Client: The site on this target, the PIN domain nuclease of a toxin-antitoxin system, mixes greasy helical surface, exposed loop backbone and charges of both signs. How does an antibody Fv satisfy all of that at once?

The target is: MSAILDASAILALLLKEPGSEMVATWLGEAAISSVNMAEVYSKCADRGLDPSDVKGLFAGLGVEVLSFSDRHAMVTGQLRAQTRSQGLSLGDRACLATGMVEKRRVITADRVWLTLGLDIEITSIR

The starting Fv is: VH: QVQLQQPGSELVRPGASVKLSCKASGYSFTLLAFHWVKQRPGQGLEWIGNIRVWIEDTNYNEKFKRKATLTVDTSSNTAYMELSSLTSEDSAVYFCTVRKMEYWGQGTSVTVSS VL: DVVMTQTPLSLPVSLGDQASISCRSSQSLVEPDGENMLHWYLQKPGQSPKLLIYKASNLASGVPDRFSGSGSGTDFTLKISRVEAEDLGVYFCSQDFQEPHTFGGGTKLEIK

The predicted pose of the binder on its target:
């Protein structure tokens, strides 16, 4: 029951958006890439939230932040061709690559990821 | 769509080894996880194990850990399974399959002659 | 290991009949997101298995809508609303909930 969360899944928890209850079922064995954690901080900054408050809220979730290694970067690059037509960002590919390298399912709010045809399990919270 | 090409048959002697190939095309090879499945005549399907190309990580069914070895060659877009110490129990059709076992090769029929 | 039990072993039918095949797992196949990690395949003579239904109830691409899957947890059913000649063969259920991945013993759909 191990999962990698994209930024949208974490934001759903922090902002109590639709699907937050589903994300909550994965807590305790969940992780997020540091790349996607940077995206979370950026989106919260756009909403005027103090970074220290965001850090405090996030710390309460028990979600591990994984360092983004060269191996993660290589797989992120390899995903480019398979994901270009769906418009996935570098951060989206970093999340998927983290799931592939860590051998964990990926949790997202974006249903487009279900159509990618990748050899990992992807769960959409919406 | 991804296509998997396997040789049709192999005739081998007891005690020998055989290396079965599975060549992939029509999809990015490094994004594939190859699963191998055994089917004996009149028997069901058995999962042997898998290999994830992007990290070359292998996982085996315990029943096959000492029988099968899974490898990949990215320069030829080919996955391999080596079966060792062959006996008549190893006579079967062996499939490779990818994309969460959605796309299957045609299978290789291995016959271990007595 | 998760044991997958299919019934019946053989299912003789006339063309146009409805067919129903059962698969029971020795443990629940439900993931935390509510999805059942149970899949159905058809294997025709001399061919490889072809995916029909994934995650209990979703039709694979190109599969006619006379096929349907249902069930949850440990009990699953594949139905064919009107059997055609191309549907004959052996049906397998499978699970990828945990390793080793396992298959049911098969159900042969054949003409009376």
């Amino acid at each position: 029951m191990s999962a990698i969360l994209d930024a949208s899944a974490i934001l759903a928890l922090l902002l109590k958006e639709p699907g937050s209850e589903m994300v909550a079922t994965w807590l305790g064995e969940a992780a997020i890439s540091s790349v996607n954690m940077a995206e979370v901080y950026s989106k919260c900054a756009d909403r005027g939230l103090d970074p220290s408050d965001v850090k405090g809220l996030f710390a309460g979730l028990g979600v591990e932040v994984l360092s983004f290694s060269d191996r993660h970067a290589m797989v992120t690059g390899q995903l480019r061709a398979q994901t270009r037509s769906q418009g996935l960002s570098l951060g989206d590919r970093a999340c998927l690559a983290t799931g592939m390298v860590e051998k964990r399912r990926v949790i997202t709010a974006d249903r487009v990821w279900l159509t990618l045809g990748l050899d990992i399990e992807i769960t959409s919270i919406r | 769509q991804v296509q998997l090409q396997q040789p049709g048959s192999e005739l081998v002697r007891p005690g020998a080894s055989v290396k079965l190939s599975c060549k992939a095309s029509g999809y990015s090879f490094t994004l594939l996880a190859f699963h191998w499945v055994k089917q004996r005549p009149g028997q069901g399907l058995e999962w042997i194990g898998n290999i994830r190309v992007w990290i070359e990580d292998t996982n085996y069914n315990e029943k096959f850990k000492r029988k099968a070895t899974l490898t990949v060659d990215t320069s030829s877009n080919t996955a391999y399974m080596e079966l060792s110490s062959l006996t008549s129990e190893d006579s079967a059709v062996y499939f490779c399959t990818v994309r969460k076992m959605e796309y299957w090769g045609q299978g290789t029929s291995v016959t271990v002659s007595s | 290991d998760v044991v997958m039990t299919q019934t019946p072993l053989s299912l003789p039918v006339s063309l146009g009949d409805q067919a129903s095949i059962s698969c029971r797992s020795s443990q629940s196949l439900v993931e935390p997101d509510g999805e059942n990690m149970l899949h159905w395949y058809l294997q025709k003579p001399g061919q490889s298995p072809k995916l029909l239904i994934y995650k209990a109830s979703n039709l694979a691409s190109g599969v006619p809508d006379r096929f349907s899957g249902s069930g949850s947890g440990t009990d699953f059913t594949l139905k064919i609303s009107r059997v055609e000649a191309e549907d004959l063969g052996v049906y397998f259920c499978s699970q990828d909930f945990q390793e080793p991945h396992t298959f049911g013993g098969g159900t042969k759909l054949e003409i009376k």

Consultant: We can compare each mutant with the incumbent, the best design so far. Every verdict on binding rests on the scoring of predicted structures, so neither structures nor outcomes are measured. Residues marked heavy or light are the antibody's, numbered sequentially along each chain.

Client: What does heavy p.Glu56Leu do?

Consultant: It is predicted to leave binding about the same. Neither glutamate nor leucine keeps any lasting contact with the target from this CDR-H2 position, which probably explains why losing the charge matters so little. The starting design remains the incumbent.

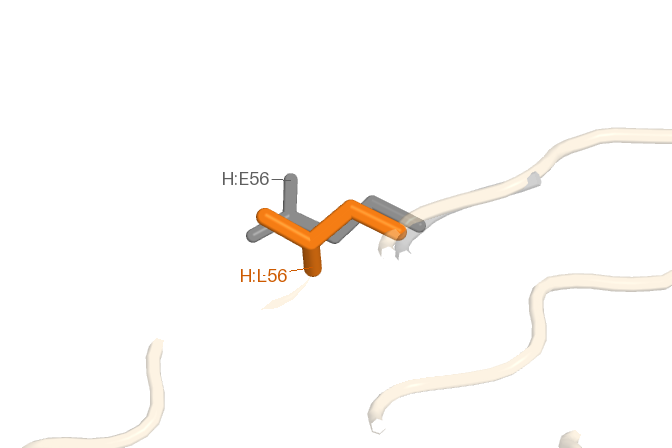
Heavy p.Glu56Leu, with the old side chain gray and the new one orange; target residues, blue in other close-ups, are too distant to appear. These views use one predicted model apiece and draw its polar contacts as dashes; the text goes by what most predictions agree on, which may be fewer bonds.

Client: And heavy p.Tyr27Asn?

Consultant: Predicted binding hardly moves. In CDR-H1, the tyrosine rests against target Gln82 and hydrogen-bonds to the backbone of target Gly117. The shorter asparagine only grazes both, so these contacts seem to contribute little.

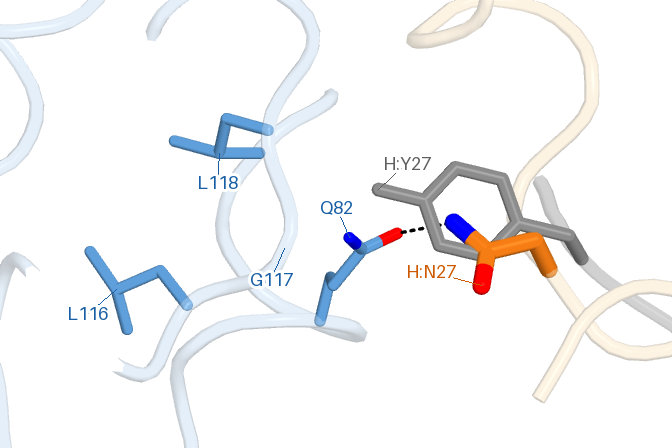
Heavy p.Tyr27Asn beside target Gln82, Leu116, Gly117 and Leu118.

Client: What about heavy p.Tyr27Gln at the same spot?

Consultant: Again, no real change in binding is predicted. Glutamine, one carbon longer than asparagine, preserves both of the tyrosine's contacts. Elsewhere, light Asp33 loses its links to target Arg105 and Thr123, at no evident cost. The incumbent keeps its tyrosine.

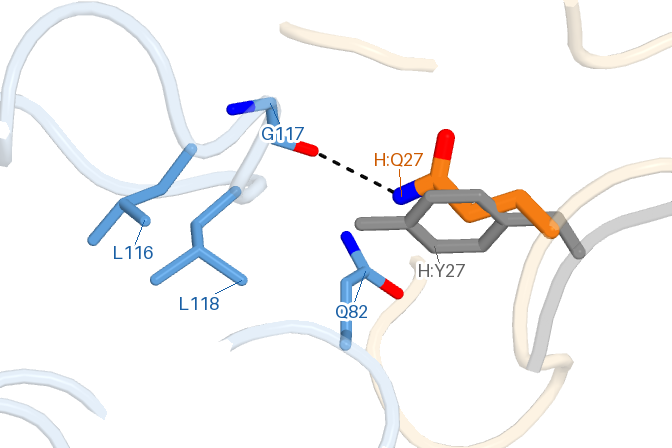
Heavy p.Tyr27Gln with target Gln82 and the stretch from Leu116 to Leu118.

Client: How does light p.Asp96Ile fare?

Consultant: It comes out level in predicted binding and is not kept. The CDR-L3 aspartate sits near another negative charge, target Glu121, while isoleucine just brushes that residue. Removing a possible repulsion brings no clear benefit here.

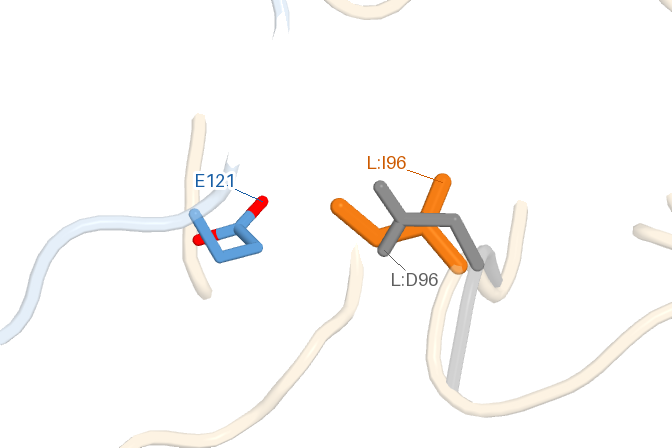
Light p.Asp96Ile next to target Glu121.

Client: What happens with heavy p.Leu31Phe + heavy p.Trp54Tyr?

Consultant: This mutant is predicted to impair binding severely. In CDR-H1, phenylalanine keeps the leucine's contacts with target Gln78, Leu79, Gln82 and Met100, and adds Leu118. In CDR-H2, tryptophan lies against target Val75, Met100 and Asp119 and hydrogen-bonds to the Met100 backbone, whereas tyrosine retains only the packing on Met100. New polar contacts form elsewhere, but the salt bridge from heavy Lys100 to target Glu121 is among further losses. Losing the broad indole ring is a plausible cause, though the pair cannot separate the two substitutions.

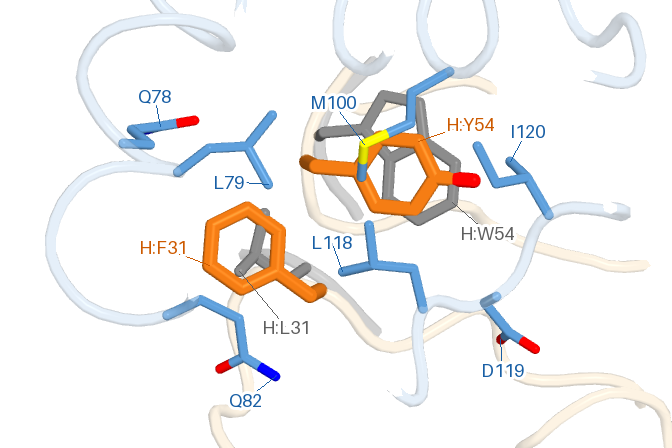
Heavy p.Leu31Phe + heavy p.Trp54Tyr among target residues including Gln78, Leu79, Gln82, Met100 and Asp119.

Client: And heavy p.Trp54Asn alone?

Consultant: It is predicted to impair binding. Asparagine still touches target Val75 and finds a hydrogen bond to target Gln78, but gives up target Met100 and Asp119. Heavy Arg52 picks up contacts with those two, apparently without making up the loss. I infer that this patch suits a large ring that both covers nonpolar surface and donates a hydrogen bond. Tryptophan stays.

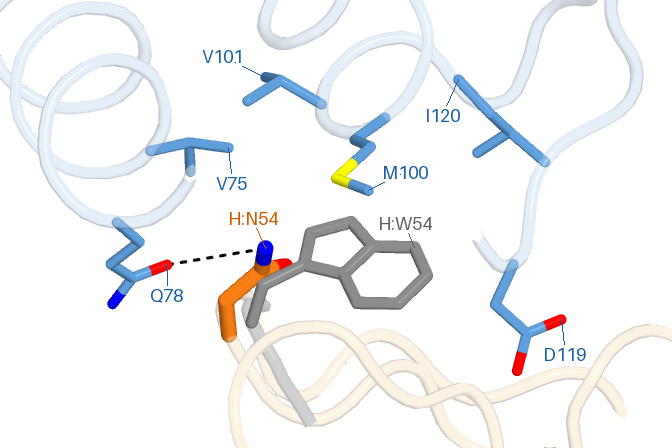
Heavy p.Trp54Asn with target Val75, Gln78, Met100 and Asp119 among its neighbours.

Client: What of heavy p.Ile55Leu + light p.Pro32Leu?

Consultant: Binding is predicted to hold steady. The heavy CDR-H2 leucine meets target Arg71, Val101 and Lys103, just as isoleucine does. The light CDR-L1 leucine covers target Met1 and Trp26, just as proline does. Both positions seem to tolerate another aliphatic shape, and neither substitution is adopted.

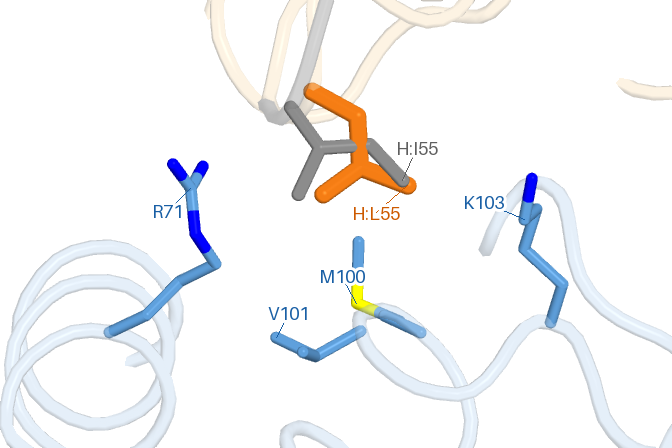
Heavy p.Ile55Leu near target Arg71, Met100, Val101 and Lys103.

Client: How about heavy p.Lys100His + light p.Asp33Val?

Consultant: The pair makes little difference to predicted binding. In heavy CDR-H3, histidine gives up the lysine's salt bridge to target Glu121, but lies along target Asp119 to Glu121 and adds a hydrogen bond to the Leu118 backbone. In light CDR-L1, valine drops the aspartate's polar links to target Arg105 and Thr123, keeps Met22 and reaches Trp26. Gains and losses may cancel, or all may be minor. The incumbent stands.

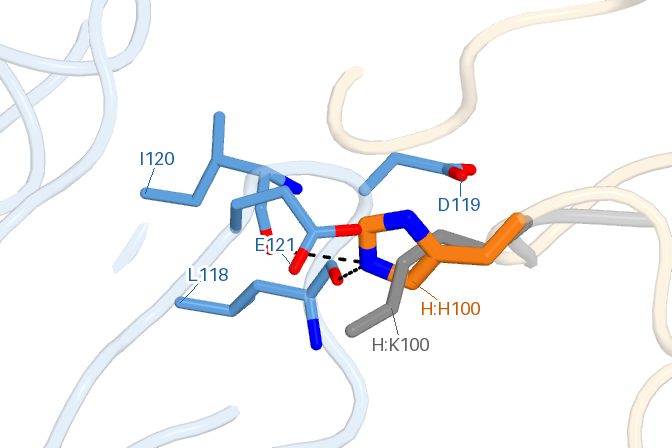
Heavy p.Lys100His alongside target Leu118, Asp119, Ile120 and Glu121.

Client: What does heavy p.Asp57Tyr do?

Consultant: This substitution is predicted to impair binding. The CDR-H2 aspartate both touches target Lys103 and forms a salt bridge with it. Tyrosine keeps the contact but has no charge to offer, which suggests that the charge pairing is what counts.

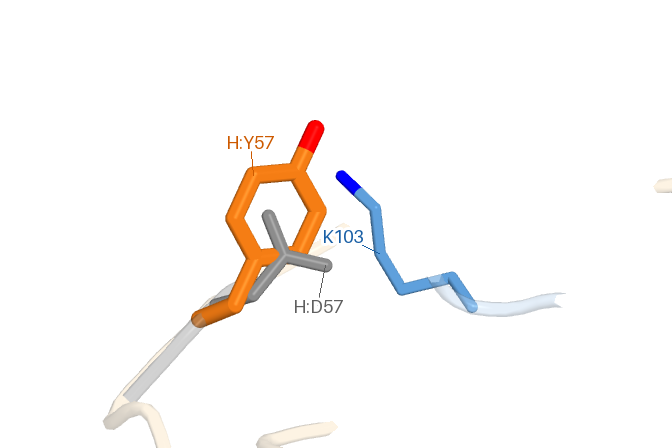
Heavy p.Asp57Tyr facing target Lys103.

Client: And light p.Glu31Ala?

Consultant: Alanine is predicted to improve binding, and this mutant becomes the incumbent. The CDR-L1 glutamate forms a salt bridge with target Arg105, which alanine scarcely reaches. Elsewhere, heavy Thr30 and Lys100 gain packing on target Gln78 and Asp119 respectively, while light Asp33 and Met37 lose theirs on target Met22 and Glu121. The smaller residue may let the Fv settle differently, but the contacts do not clearly explain the gain.

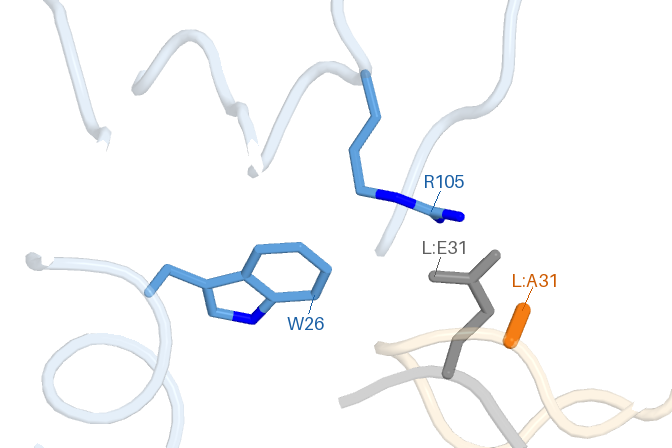
Light p.Glu31Ala with target Trp26 and Arg105.

Client: On that background, what about heavy p.Tyr27Leu + heavy p.Ile55Glu?

Consultant: Together they are predicted to impair binding, so neither is kept. Leucine loses the hydrogen bond to target Gly117 and only skims Gln82. Glutamate trades the isoleucine's packing on target Lys103 for contact with Val101 and a salt bridge to Arg71. Since heavy position 27 tolerates other substitutions, I suspect the cost of partly burying a charge at 55, but neither change is isolated.

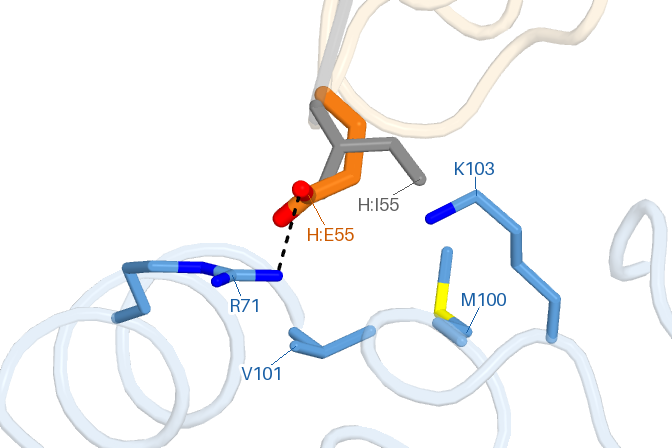
Heavy p.Ile55Glu amid target Arg71, Met100, Val101 and Lys103.

Client: How does heavy p.Arg52Leu compare?

Consultant: Predicted binding is essentially unchanged, as is the incumbent. The CDR-H2 arginine leans on target Lys103 despite their shared positive charge. Leucine keeps the contact without the charge, so any repulsion there appears to be mild.

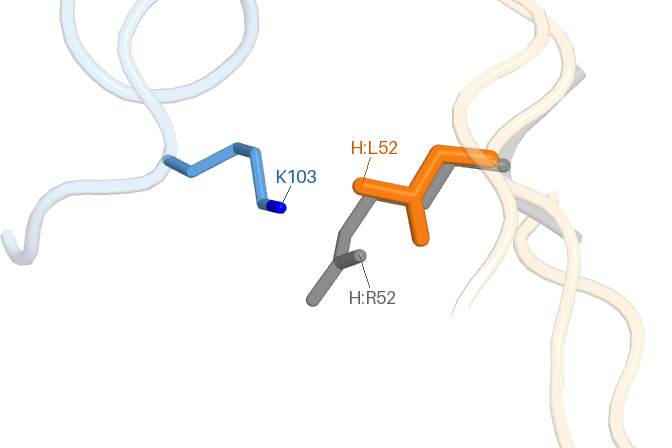
Heavy p.Arg52Leu beside target Lys103.

Client: What about heavy p.Lys100Leu?

Consultant: It is predicted to improve binding, and joins light Ala31 in the incumbent. The lysine's salt bridge to target Glu121 and hydrogen bond to the Ile120 backbone both go. Leucine keeps the main-chain hydrogen bond to target Asp119 and lies across Asp119, Ile120 and Glu121. Among other shifts, heavy Trp54 reaches target Ile120, while light Asp33 regains target Met22 and lets go of Thr123. Leucine may be cheaper to strip of water than lysine, or than the polar histidine, which packs similarly without a gain in its paired mutant.

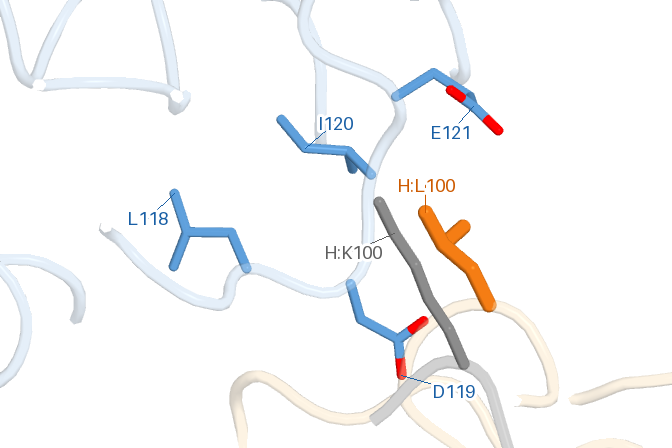
Heavy p.Lys100Leu against the target stretch from Leu118 to Glu121.

Client: And heavy p.Ala33Gln + light p.Asp33Gly?

Consultant: The combination is predicted to improve binding, and both substitutions enter the incumbent. In heavy CDR-H1, glutamine retains the alanine's packing and main-chain hydrogen bond with target Asp119, and adds a hydrogen bond to that residue's backbone. In light CDR-L1, the aspartate by now only rests on target Met22 and Trp26; glycine gives that up and bonds through its backbone to target Thr25. The new hydrogen bonds could help, as could removing a charge from nonpolar surroundings, but neither substitution can take the credit alone.

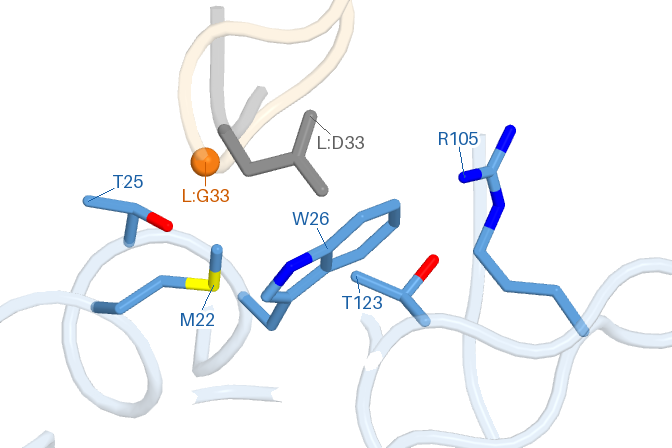
Light p.Asp33Gly with target Met22, Thr25, Trp26, Arg105 and Thr123.

Client: Which design is best overall?

Consultant: The one carrying heavy p.Ala33Gln + heavy p.Lys100Leu + light p.Glu31Ala + light p.Asp33Gly. It is predicted to improve binding greatly over the start, and its interface is modelled with confidence.

Its sequence is: VH: QVQLQQPGSELVRPGASVKLSCKASGYSFTLLQFHWVKQRPGQGLEWIGNIRVWIEDTNYNEKFKRKATLTVDTSSNTAYMELSSLTSEDSAVYFCTVRLMEYWGQGTSVTVSS VL: DVVMTQTPLSLPVSLGDQASISCRSSQSLVAPGGENMLHWYLQKPGQSPKLLIYKASNLASGVPDRFSGSGSGTDFTLKISRVEAEDLGVYFCSQDFQEPHTFGGGTKLEIK

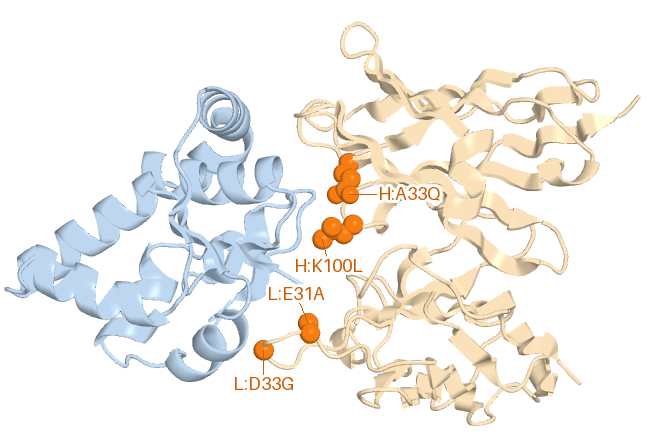
The whole final complex, with the target pale blue, the binder pale orange and side chains that differ from the start as orange spheres.

Client: So what does this target want from a binder?

Consultant: The predictions favor a heavy chain that covers the helical patch with nonpolar side chains: Trp54 on target Val75 and Met100, Leu31 on target Leu79, and an aliphatic residue at 55 by target Val101. At the target loop from Gly117 to Glu121, they favor hydrogen bonds involving backbone, from heavy Gln33, Arg99 and Leu100, with the leucine also packing along it. In light CDR-L1 they lean toward small, uncharged residues at 31 and 33, although the evidence for position 33 on either chain comes from paired substitutions.

Charges need judging individually. Heavy Asp57 opposite target Lys103 looks worth keeping, whereas the salt bridges from light Glu31 and heavy Lys100 look better given up, and removing like charges at light 96 or heavy 52 brings no clear predicted gain. Heavy 27 and 56 appear tolerant. The predictions advise against shrinking heavy Trp54, neutralizing heavy Asp57 and, less certainly, placing a charge at heavy 55.